Mutating a nanobody against ribonuclease VapC

The target is ribonuclease VapC from the Rhizobium/Agrobacterium group.

Target sequence: MVKVLFDTNIVIDVLKGVPPASDVLSSYPQRAVSIITWMEVMVGTPGALTDATRDFLRGFQLIGLDENVAEQAVILRQLHRLKLPDAVIWATAKVHGLSLLTRDTKGFPRQHPEIIVPYEV

Starting nanobody, numbered sequentially along the chain: QVQLQESGGGLVAAGGSLRLSCAASGNILSIFRSGWYRQAPGKERELVASILIGDTTNYADSVKGRFTISRDNAKNTVYLAMASLKPEDTAVYYCAAGRRLLVEDLRLPRSEVDYWGQGTQVTVSS

In silico complex, binder last:
Amino acid sequence: MVKVLFDTNIVIDVLKGVPPASDVLSSYPQRAVSIITWMEVMVGTPGALTDATRDFLRGFQLIGLDENVAEQAVILRQLHRLKLPDAVIWATAKVHGLSLLTRDTKGFPRQHPEIIVPYEV
Amino acid sequence: QVQLQESGGGLVAAGGSLRLSCAASGNILSIFRSGWYRQAPGKERELVASILIGDTTNYADSVKGRFTISRDNAKNTVYLAMASLKPEDTAVYYCAAGRRLLVEDLRLPRSEVDYWGQGTQVTVSS
């Protein structure tokens, strides 16, 4: 049962070999990413590494942007003045009852119990 | 905290074949690049073959067409199938692994190796 949604910065840290990020990945064998995170990772991937990065991302449940997530993202954007991609990522976690793993303390208010900052860099 | 264990080395006649195995244990989800290096006496360790998690492979020119690298993810094992062996293939063969995927070089350059095996001797007699 998937309990966690990985934010983009955590996924990128894993791909860059950052040791605490690799530990986090191993701690959550059932894990998910938003379609937004998938897109952000793939946009930043050199073309020669596309197949390898897709293979890595197959280890995550991919959660799409449906109408329920979109409605929640609008609310979060309005309440917290988030950039829309961050609002979609957070909304994905809320709608699906997941904890959001992120290093972004500027965008995601830590007082919300679903927001988890698993390490600092 | 990744351990790499090689097996399959030995003595073989020229023209013969061997298959090396490298079993990984520990935090194996952090491994994105795997490969085989070899070191002949008096020479520097050299990259023989590499494989990425997407199964992109690269080979040294000296082994192309004779060696094949492959992976069995269910067993967390990387293989090097060696055919048409020559005396100049005699070396200690080392399994190598790297944690970093986002590097422009598609191979496994020495600067990107985070984990080494203990090595297995391959000796090709004339």

All structures and binding effects here come from computer predictions of the complex, not from measurements.

1. The first trial applies N27D+R100Y to the starting nanobody, our template. Asn27 in CDR1 hydrogen-bonds to the target's Ser26, and Arg100 in CDR3 rests against its Lys16. The variant's predicted affinity drops sharply. It cannot be placed reliably on the target, and either the new negative charge or the bulky ring could be responsible.

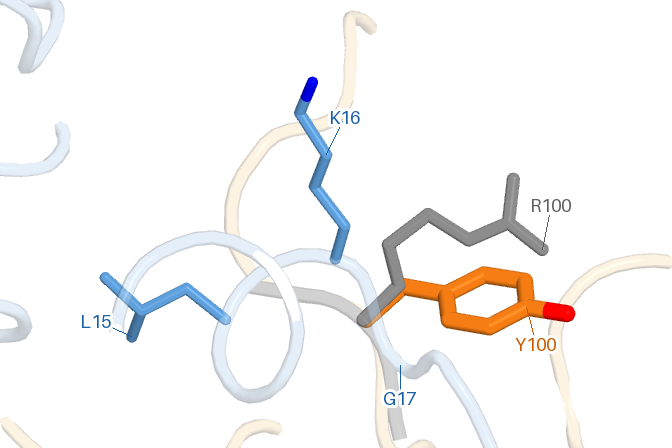
R100Y near the target's Leu15, Lys16 and Gly17, with the old side chain gray, the new one orange and target residues blue. Throughout, dashed lines are the polar contacts of just the one model drawn; the text goes by what most predictions agree on, which may be fewer bonds.

2. As for F32N+I53S, Phe32 in CDR1 covers the target's Val14, Leu15 and Phe56, while Ile53 in CDR2 meets its Ala52 and Phe56. The binder ends up binding worse in the model. Asn32 only grazes Phe56 and Ser53 keeps just Ala52. Small polar groups probably cover this greasy patch poorly, even though the binder's Asn27 gains a hydrogen bond to the target's Asp23.

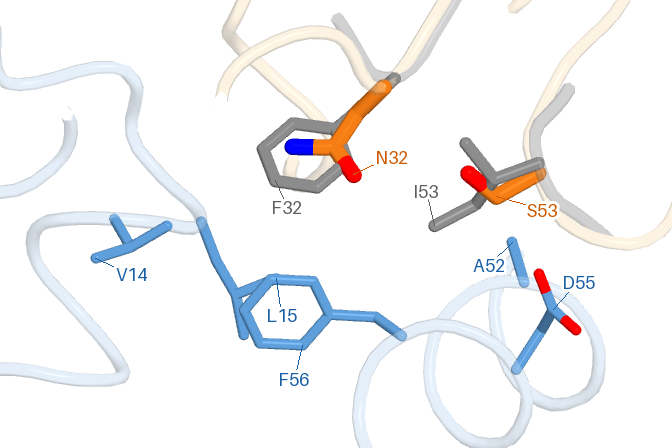
F32N+I53S with the target's Val14, Leu15, Ala52, Asp55 and Phe56.

3. I28T changes a CDR1 residue with no consistent target contact. Benchmarked against the template, the variant ranks far lower for predicted binding. No dependable complex emerges. The contacts don't explain this, though Ile28 may help hold the loop in shape.

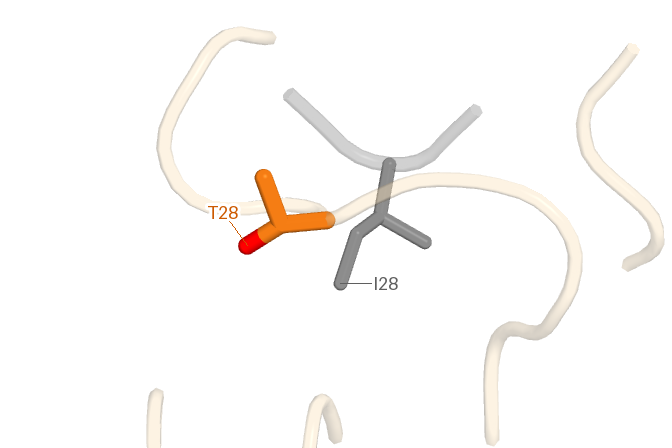
I28T, overlaid on the template's pose, with no target residue close enough to draw.

4. In R33L+L106I, Arg33 in CDR1 brushes the target's Leu49, and Leu106 in CDR3 lies against its Ala48 and Leu49. Modelled binding weakens. Leu33 makes no lasting contact, and Ile106 keeps Leu49 but loses Ala48. Thinner coverage of that helix may be the cost, but the two effects can't be separated.

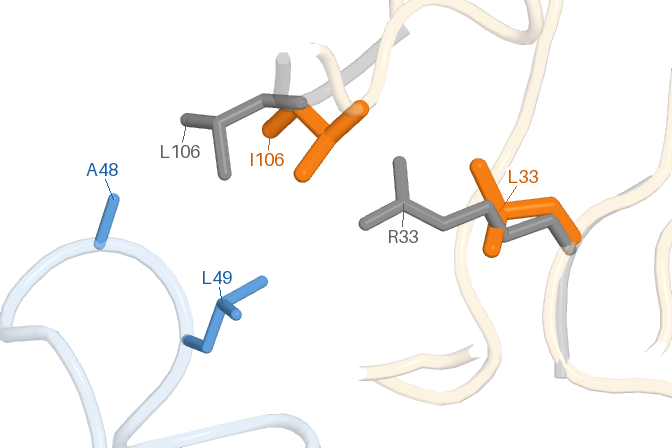
R33L+L106I beside the target's Ala48 and Leu49.

5. I53V shortens the CDR2 side chain that touches the target's Ala52 and Phe56. The binder likely ranks alongside the template, which stays unchanged. Val53 contacts Ala52 and Asp55, and the binder's Arg99 settles against the target's Gly17. A smaller hydrophobic residue seems sufficient here, even without reaching Phe56.

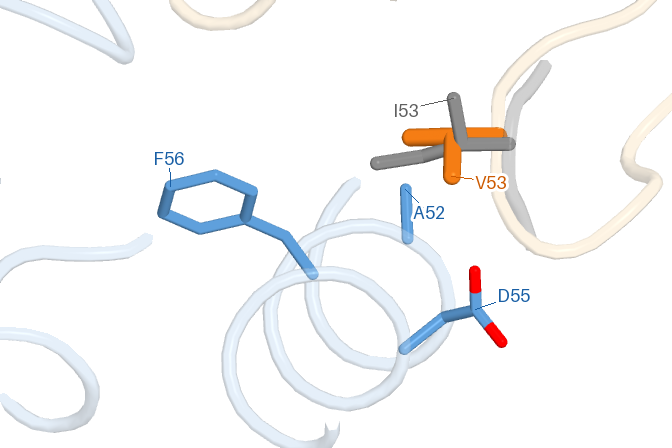
I53V with the target's Ala52, Asp55 and Phe56.

6. L101E replaces a CDR3 leucine that nestles against the target's Leu15 and Ala52 and shares a backbone hydrogen bond with Leu15. The variant will presumably bind far more weakly than the template. Its position on the target becomes uncertain, plausibly because burying a carboxylate among nonpolar groups is expensive.

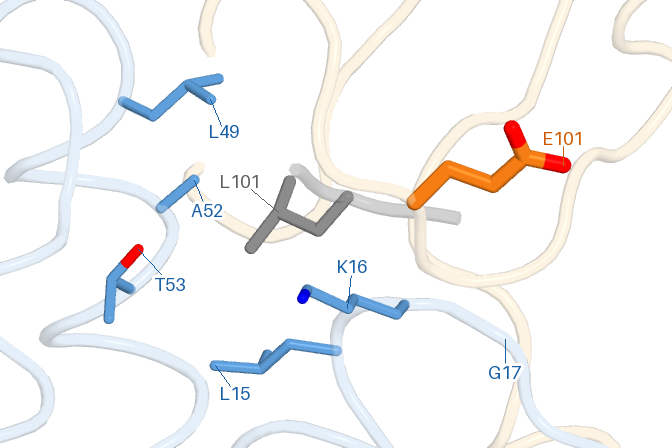
L101E, overlaid on the template's pose, near the target's Leu15, Lys16, Gly17, Leu49, Ala52 and Thr53.

7. F32I+L101F changes two binder residues that both touch the target's Leu15, with Phe32 also reaching Val14 and Phe56, and Leu101 reaching Ala52. Computed affinity falls steeply. No convincing binding mode is found. Both replacements are hydrophobic, so shape probably matters too, though either could be at fault.

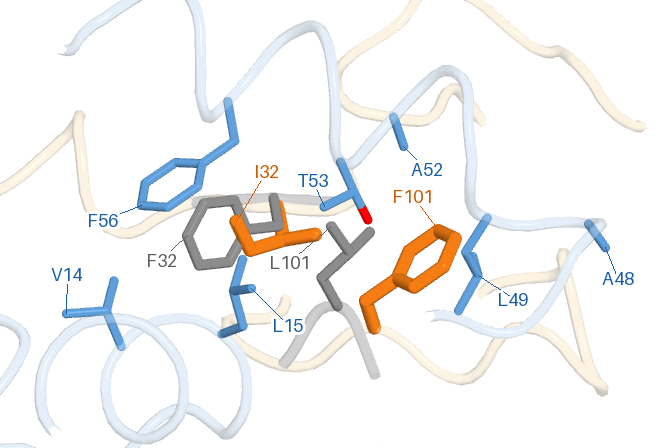
F32I+L101F, overlaid on the template's pose, amid target residues including Val14, Leu15, Ala52 and Phe56.

8. N27Q adds a methylene to the CDR1 amide that hydrogen-bonds to the target's Ser26. The binder is predicted to end up binding much worse. The model cannot settle on a complex. Since the amide is retained, asparagine's exact reach, or its effect on the loop, may be what counts.

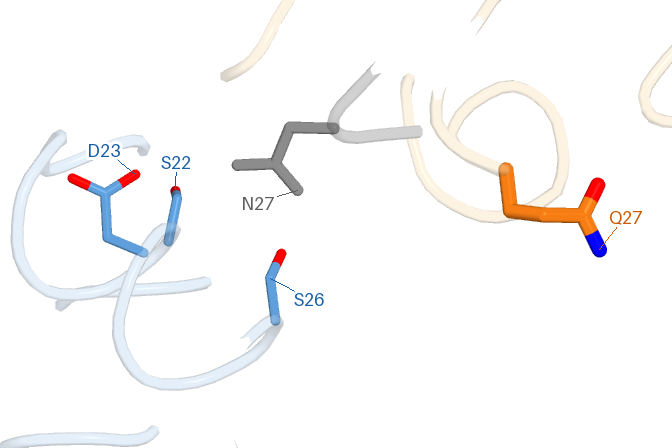
N27Q, overlaid on the template's pose, near the target's Ser22, Asp23 and Ser26.

9. S30Y puts a ring on the CDR1 residue lying against the target's Ser22. Compared with the template, the variant ranks lower for predicted binding. Tyr30 still touches Ser22, and the binder's Arg99 picks up the target's Gly17. The added bulk finds no new partner, but the contacts offer no clear cause for the decline.

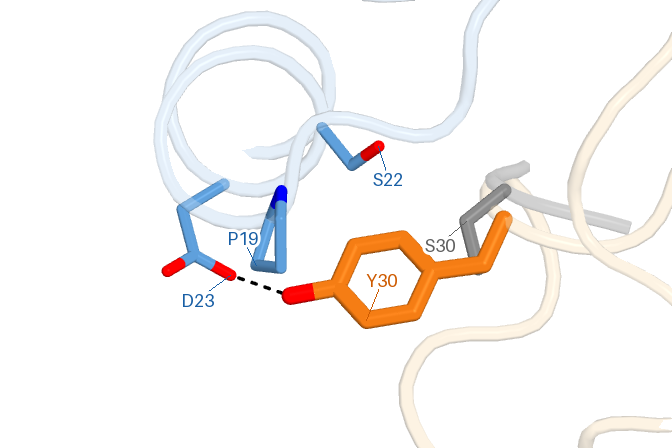
S30Y with the target's Pro19, Ser22 and Asp23.

10. F32Y adds a hydroxyl to the CDR1 ring covering the target's Val14, Leu15 and Phe56. Binding weakens greatly in the prediction. Tyr32 keeps Val14 and Phe56 but loses Leu15, while the binder's Leu102 gains the target's Ile12. The hydroxyl probably pushes the ring out of place in a tight, nonpolar site.

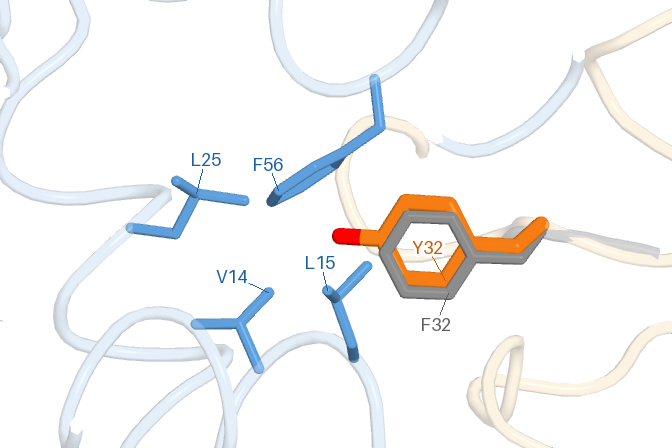
F32Y among the target's Val14, Leu15, Leu25 and Phe56.

11. L52A+R99Y alters two lightly touching residues. Leu52 in CDR2 skims the target's Leu49 and Ala52, and Arg99 in CDR3 skims its Val14, Leu15, Gly17 and Pro19. The binder likely ranks far below the template. No trustworthy pose results, which hints that at least one of these residues matters more than its faint contacts suggest.

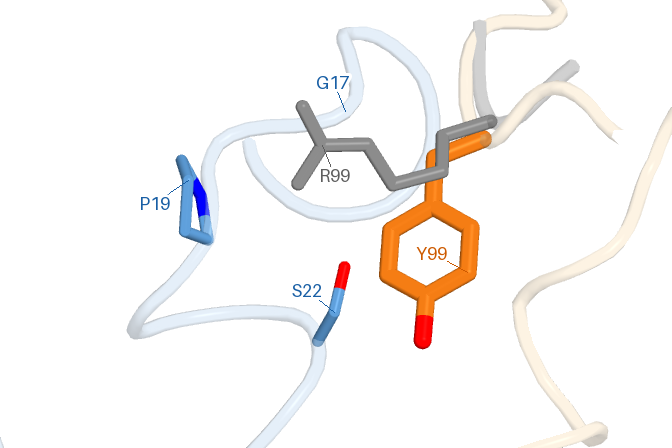
R99Y near the target's Gly17, Pro19 and Ser22.

12. R100I swaps the CDR3 arginine resting on the target's Lys16 for a branched hydrophobic residue. The variant is expected to bind much more weakly than the template. It has no well-defined placement. Branching close to the backbone may disturb the neighboring Leu101 and Leu102, which both hydrogen-bond to the backbone of the target's Leu15.

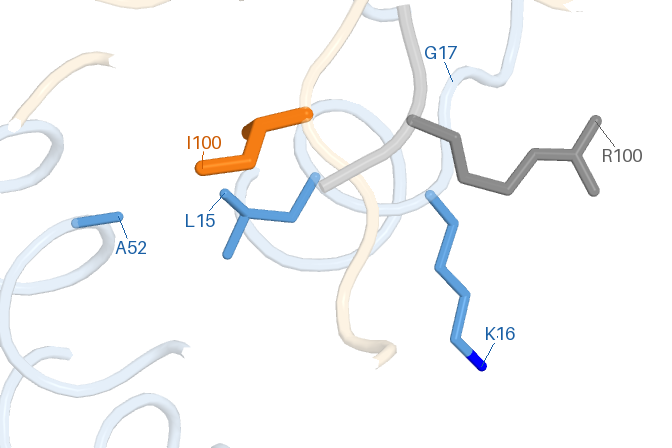
R100I with the target's Leu15, Lys16, Gly17 and Ala52.

13. F32L+N58T pairs a change at Phe32, over the target's Val14, Leu15 and Phe56, with one at Asn58, a CDR2 residue without regular target contact. Predicted affinity increases, and this becomes the template. Leu32 holds Leu15 and Phe56, Thr58 stays off the target, and the binder's Asn27 adds a hydrogen bond to the target's Asp23. Leucine may fit the patch more comfortably, but neither mutation is tested alone.

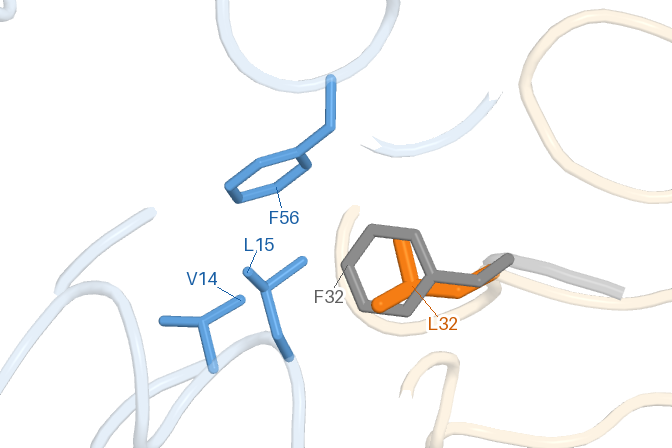
F32L with the target's Val14, Leu15 and Phe56.

14. L101I moves the branch point of the CDR3 side chain that meets the target's Leu15 and Ala52. The binder ends up binding far worse, according to the model. Ile101 keeps those contacts and the backbone bond to Leu15, but the template's hydrogen bond from Arg99 to the backbone of the target's Gly17 disappears. The site seems to need leucine's particular shape, perhaps to keep the loop aligned.

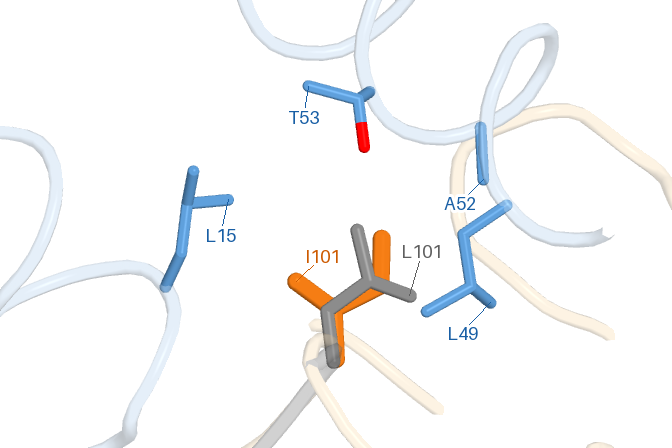
L101I among the target's Leu15, Leu49, Ala52 and Thr53.

15. In L32I+I53R, the binder's Leu32 touches the target's Leu15 and Phe56, and Ile53 touches its Ala52 and Phe56. Set against the template, the variant ranks far lower for computed binding. Arg53 keeps its neighbors and adds a salt bridge to Asp55 and a backbone bond to Ala52, but Ile32 loses Leu15. The binder's Leu29 gains the target's Phe56 and Gly59, and Asn27 trades the target's Asp23 for the backbone of Ser22. Arg99 loses its bond to the target's Gly17, and Leu106 leaves its Ala48. The interface appears to shift, at a cost the salt bridge doesn't repay.

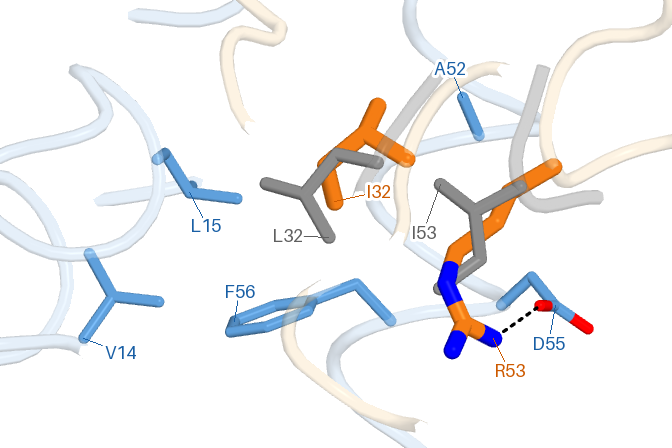
L32I+I53R with the target's Val14, Leu15, Ala52, Asp55 and Phe56.

16. P109L replaces a CDR3 proline that has no sustained target contact. Predicted binding improves, and the mutation joins the template. Leu109 also stays off the target, so contacts don't account for the gain. Removing proline's backbone constraint might let the loop sit better.

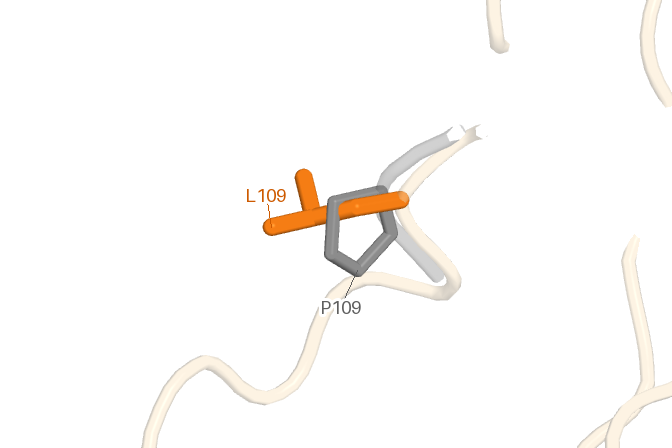
P109L, with no target residue near enough to draw.

17. S30N+L101R changes Ser30 in CDR1, now only grazing the target's Ser22, and Leu101 in CDR3, which lies against its Leu15 and Ala52. The binder likely ranks far below the template. No reliable complex is obtained. A long, charged residue in the nonpolar site at 101 is the natural suspect, though Asn30 may contribute.

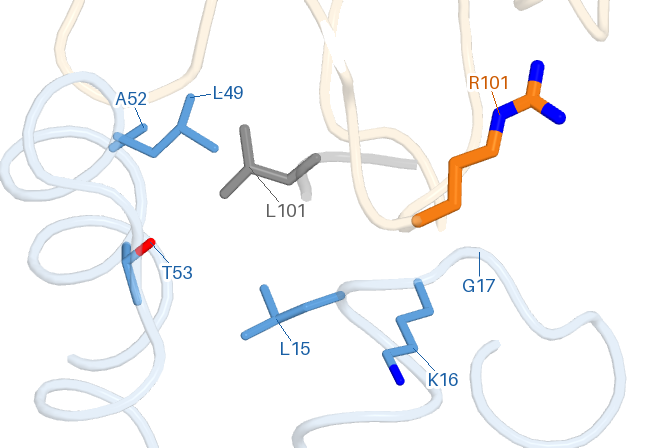
L101R, overlaid on the template's pose, near the target's Leu15, Lys16, Gly17, Leu49, Ala52 and Thr53.

18. R100A trims the CDR3 arginine beside the target's Lys16 to a methyl group. The variant will presumably bind on par with the template, which is kept. Ala100 still touches Lys16. The binder's Arg99, Leu102 and Leu106 gain the target's Pro19, Lys16 and Leu49, respectively, while Glu104 loses its Pro46. The charge looks dispensable, so isoleucine's trouble on the earlier template more likely comes from shape.

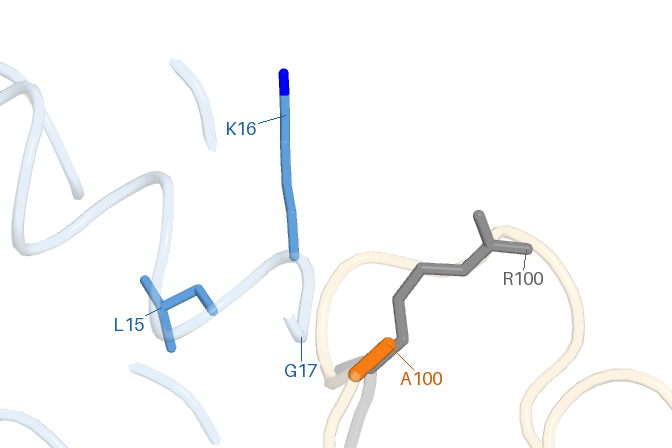
R100A with the target's Leu15, Lys16 and Gly17.

The best design overall carries F32L+N58T+P109L, from trials 13 and 16. It is predicted to bind better than the start, with a confidently modelled interface.

Final sequence: QVQLQESGGGLVAAGGSLRLSCAASGNILSILRSGWYRQAPGKERELVASILIGDTTTYADSVKGRFTISRDNAKNTVYLAMASLKPEDTAVYYCAAGRRLLVEDLRLLRSEVDYWGQGTQVTVSS

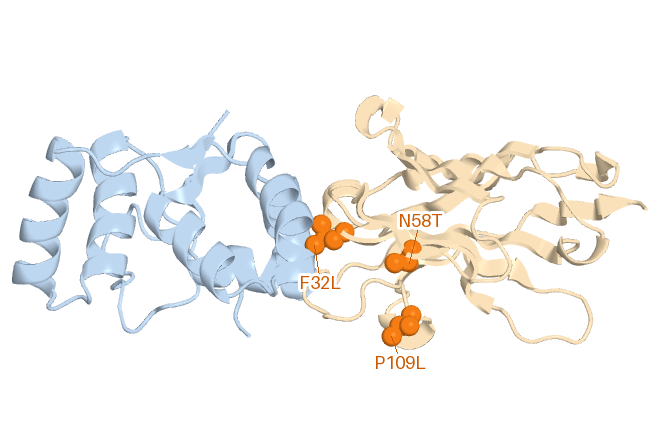
The final complex, with the target pale blue, the binder pale orange and the side chains changed from the start as orange spheres.

The predictions favor close-fitting nonpolar side chains around the target's Leu15, Ala52 and Phe56. On the binder, that means leucine at 101, leucine or phenylalanine at 32, and isoleucine or valine at 53. They also favor preserving the backbone bonds from Leu101 and Leu102 to the target's Leu15, the bond from Arg99 to its Gly17, and Asn27 beside its Asp23 and Ser26. Position 100 accepts arginine or alanine. Away from direct contact, keep Ile28, Leu109 and Thr58, although the last is only tested together with Leu32.

The models argue against charge at 101, polar groups at 32, bulk at 30 and isoleucine at 100. Be wary of conservative-looking swaps too, since N27Q, F32Y and L101I each bring a large predicted loss.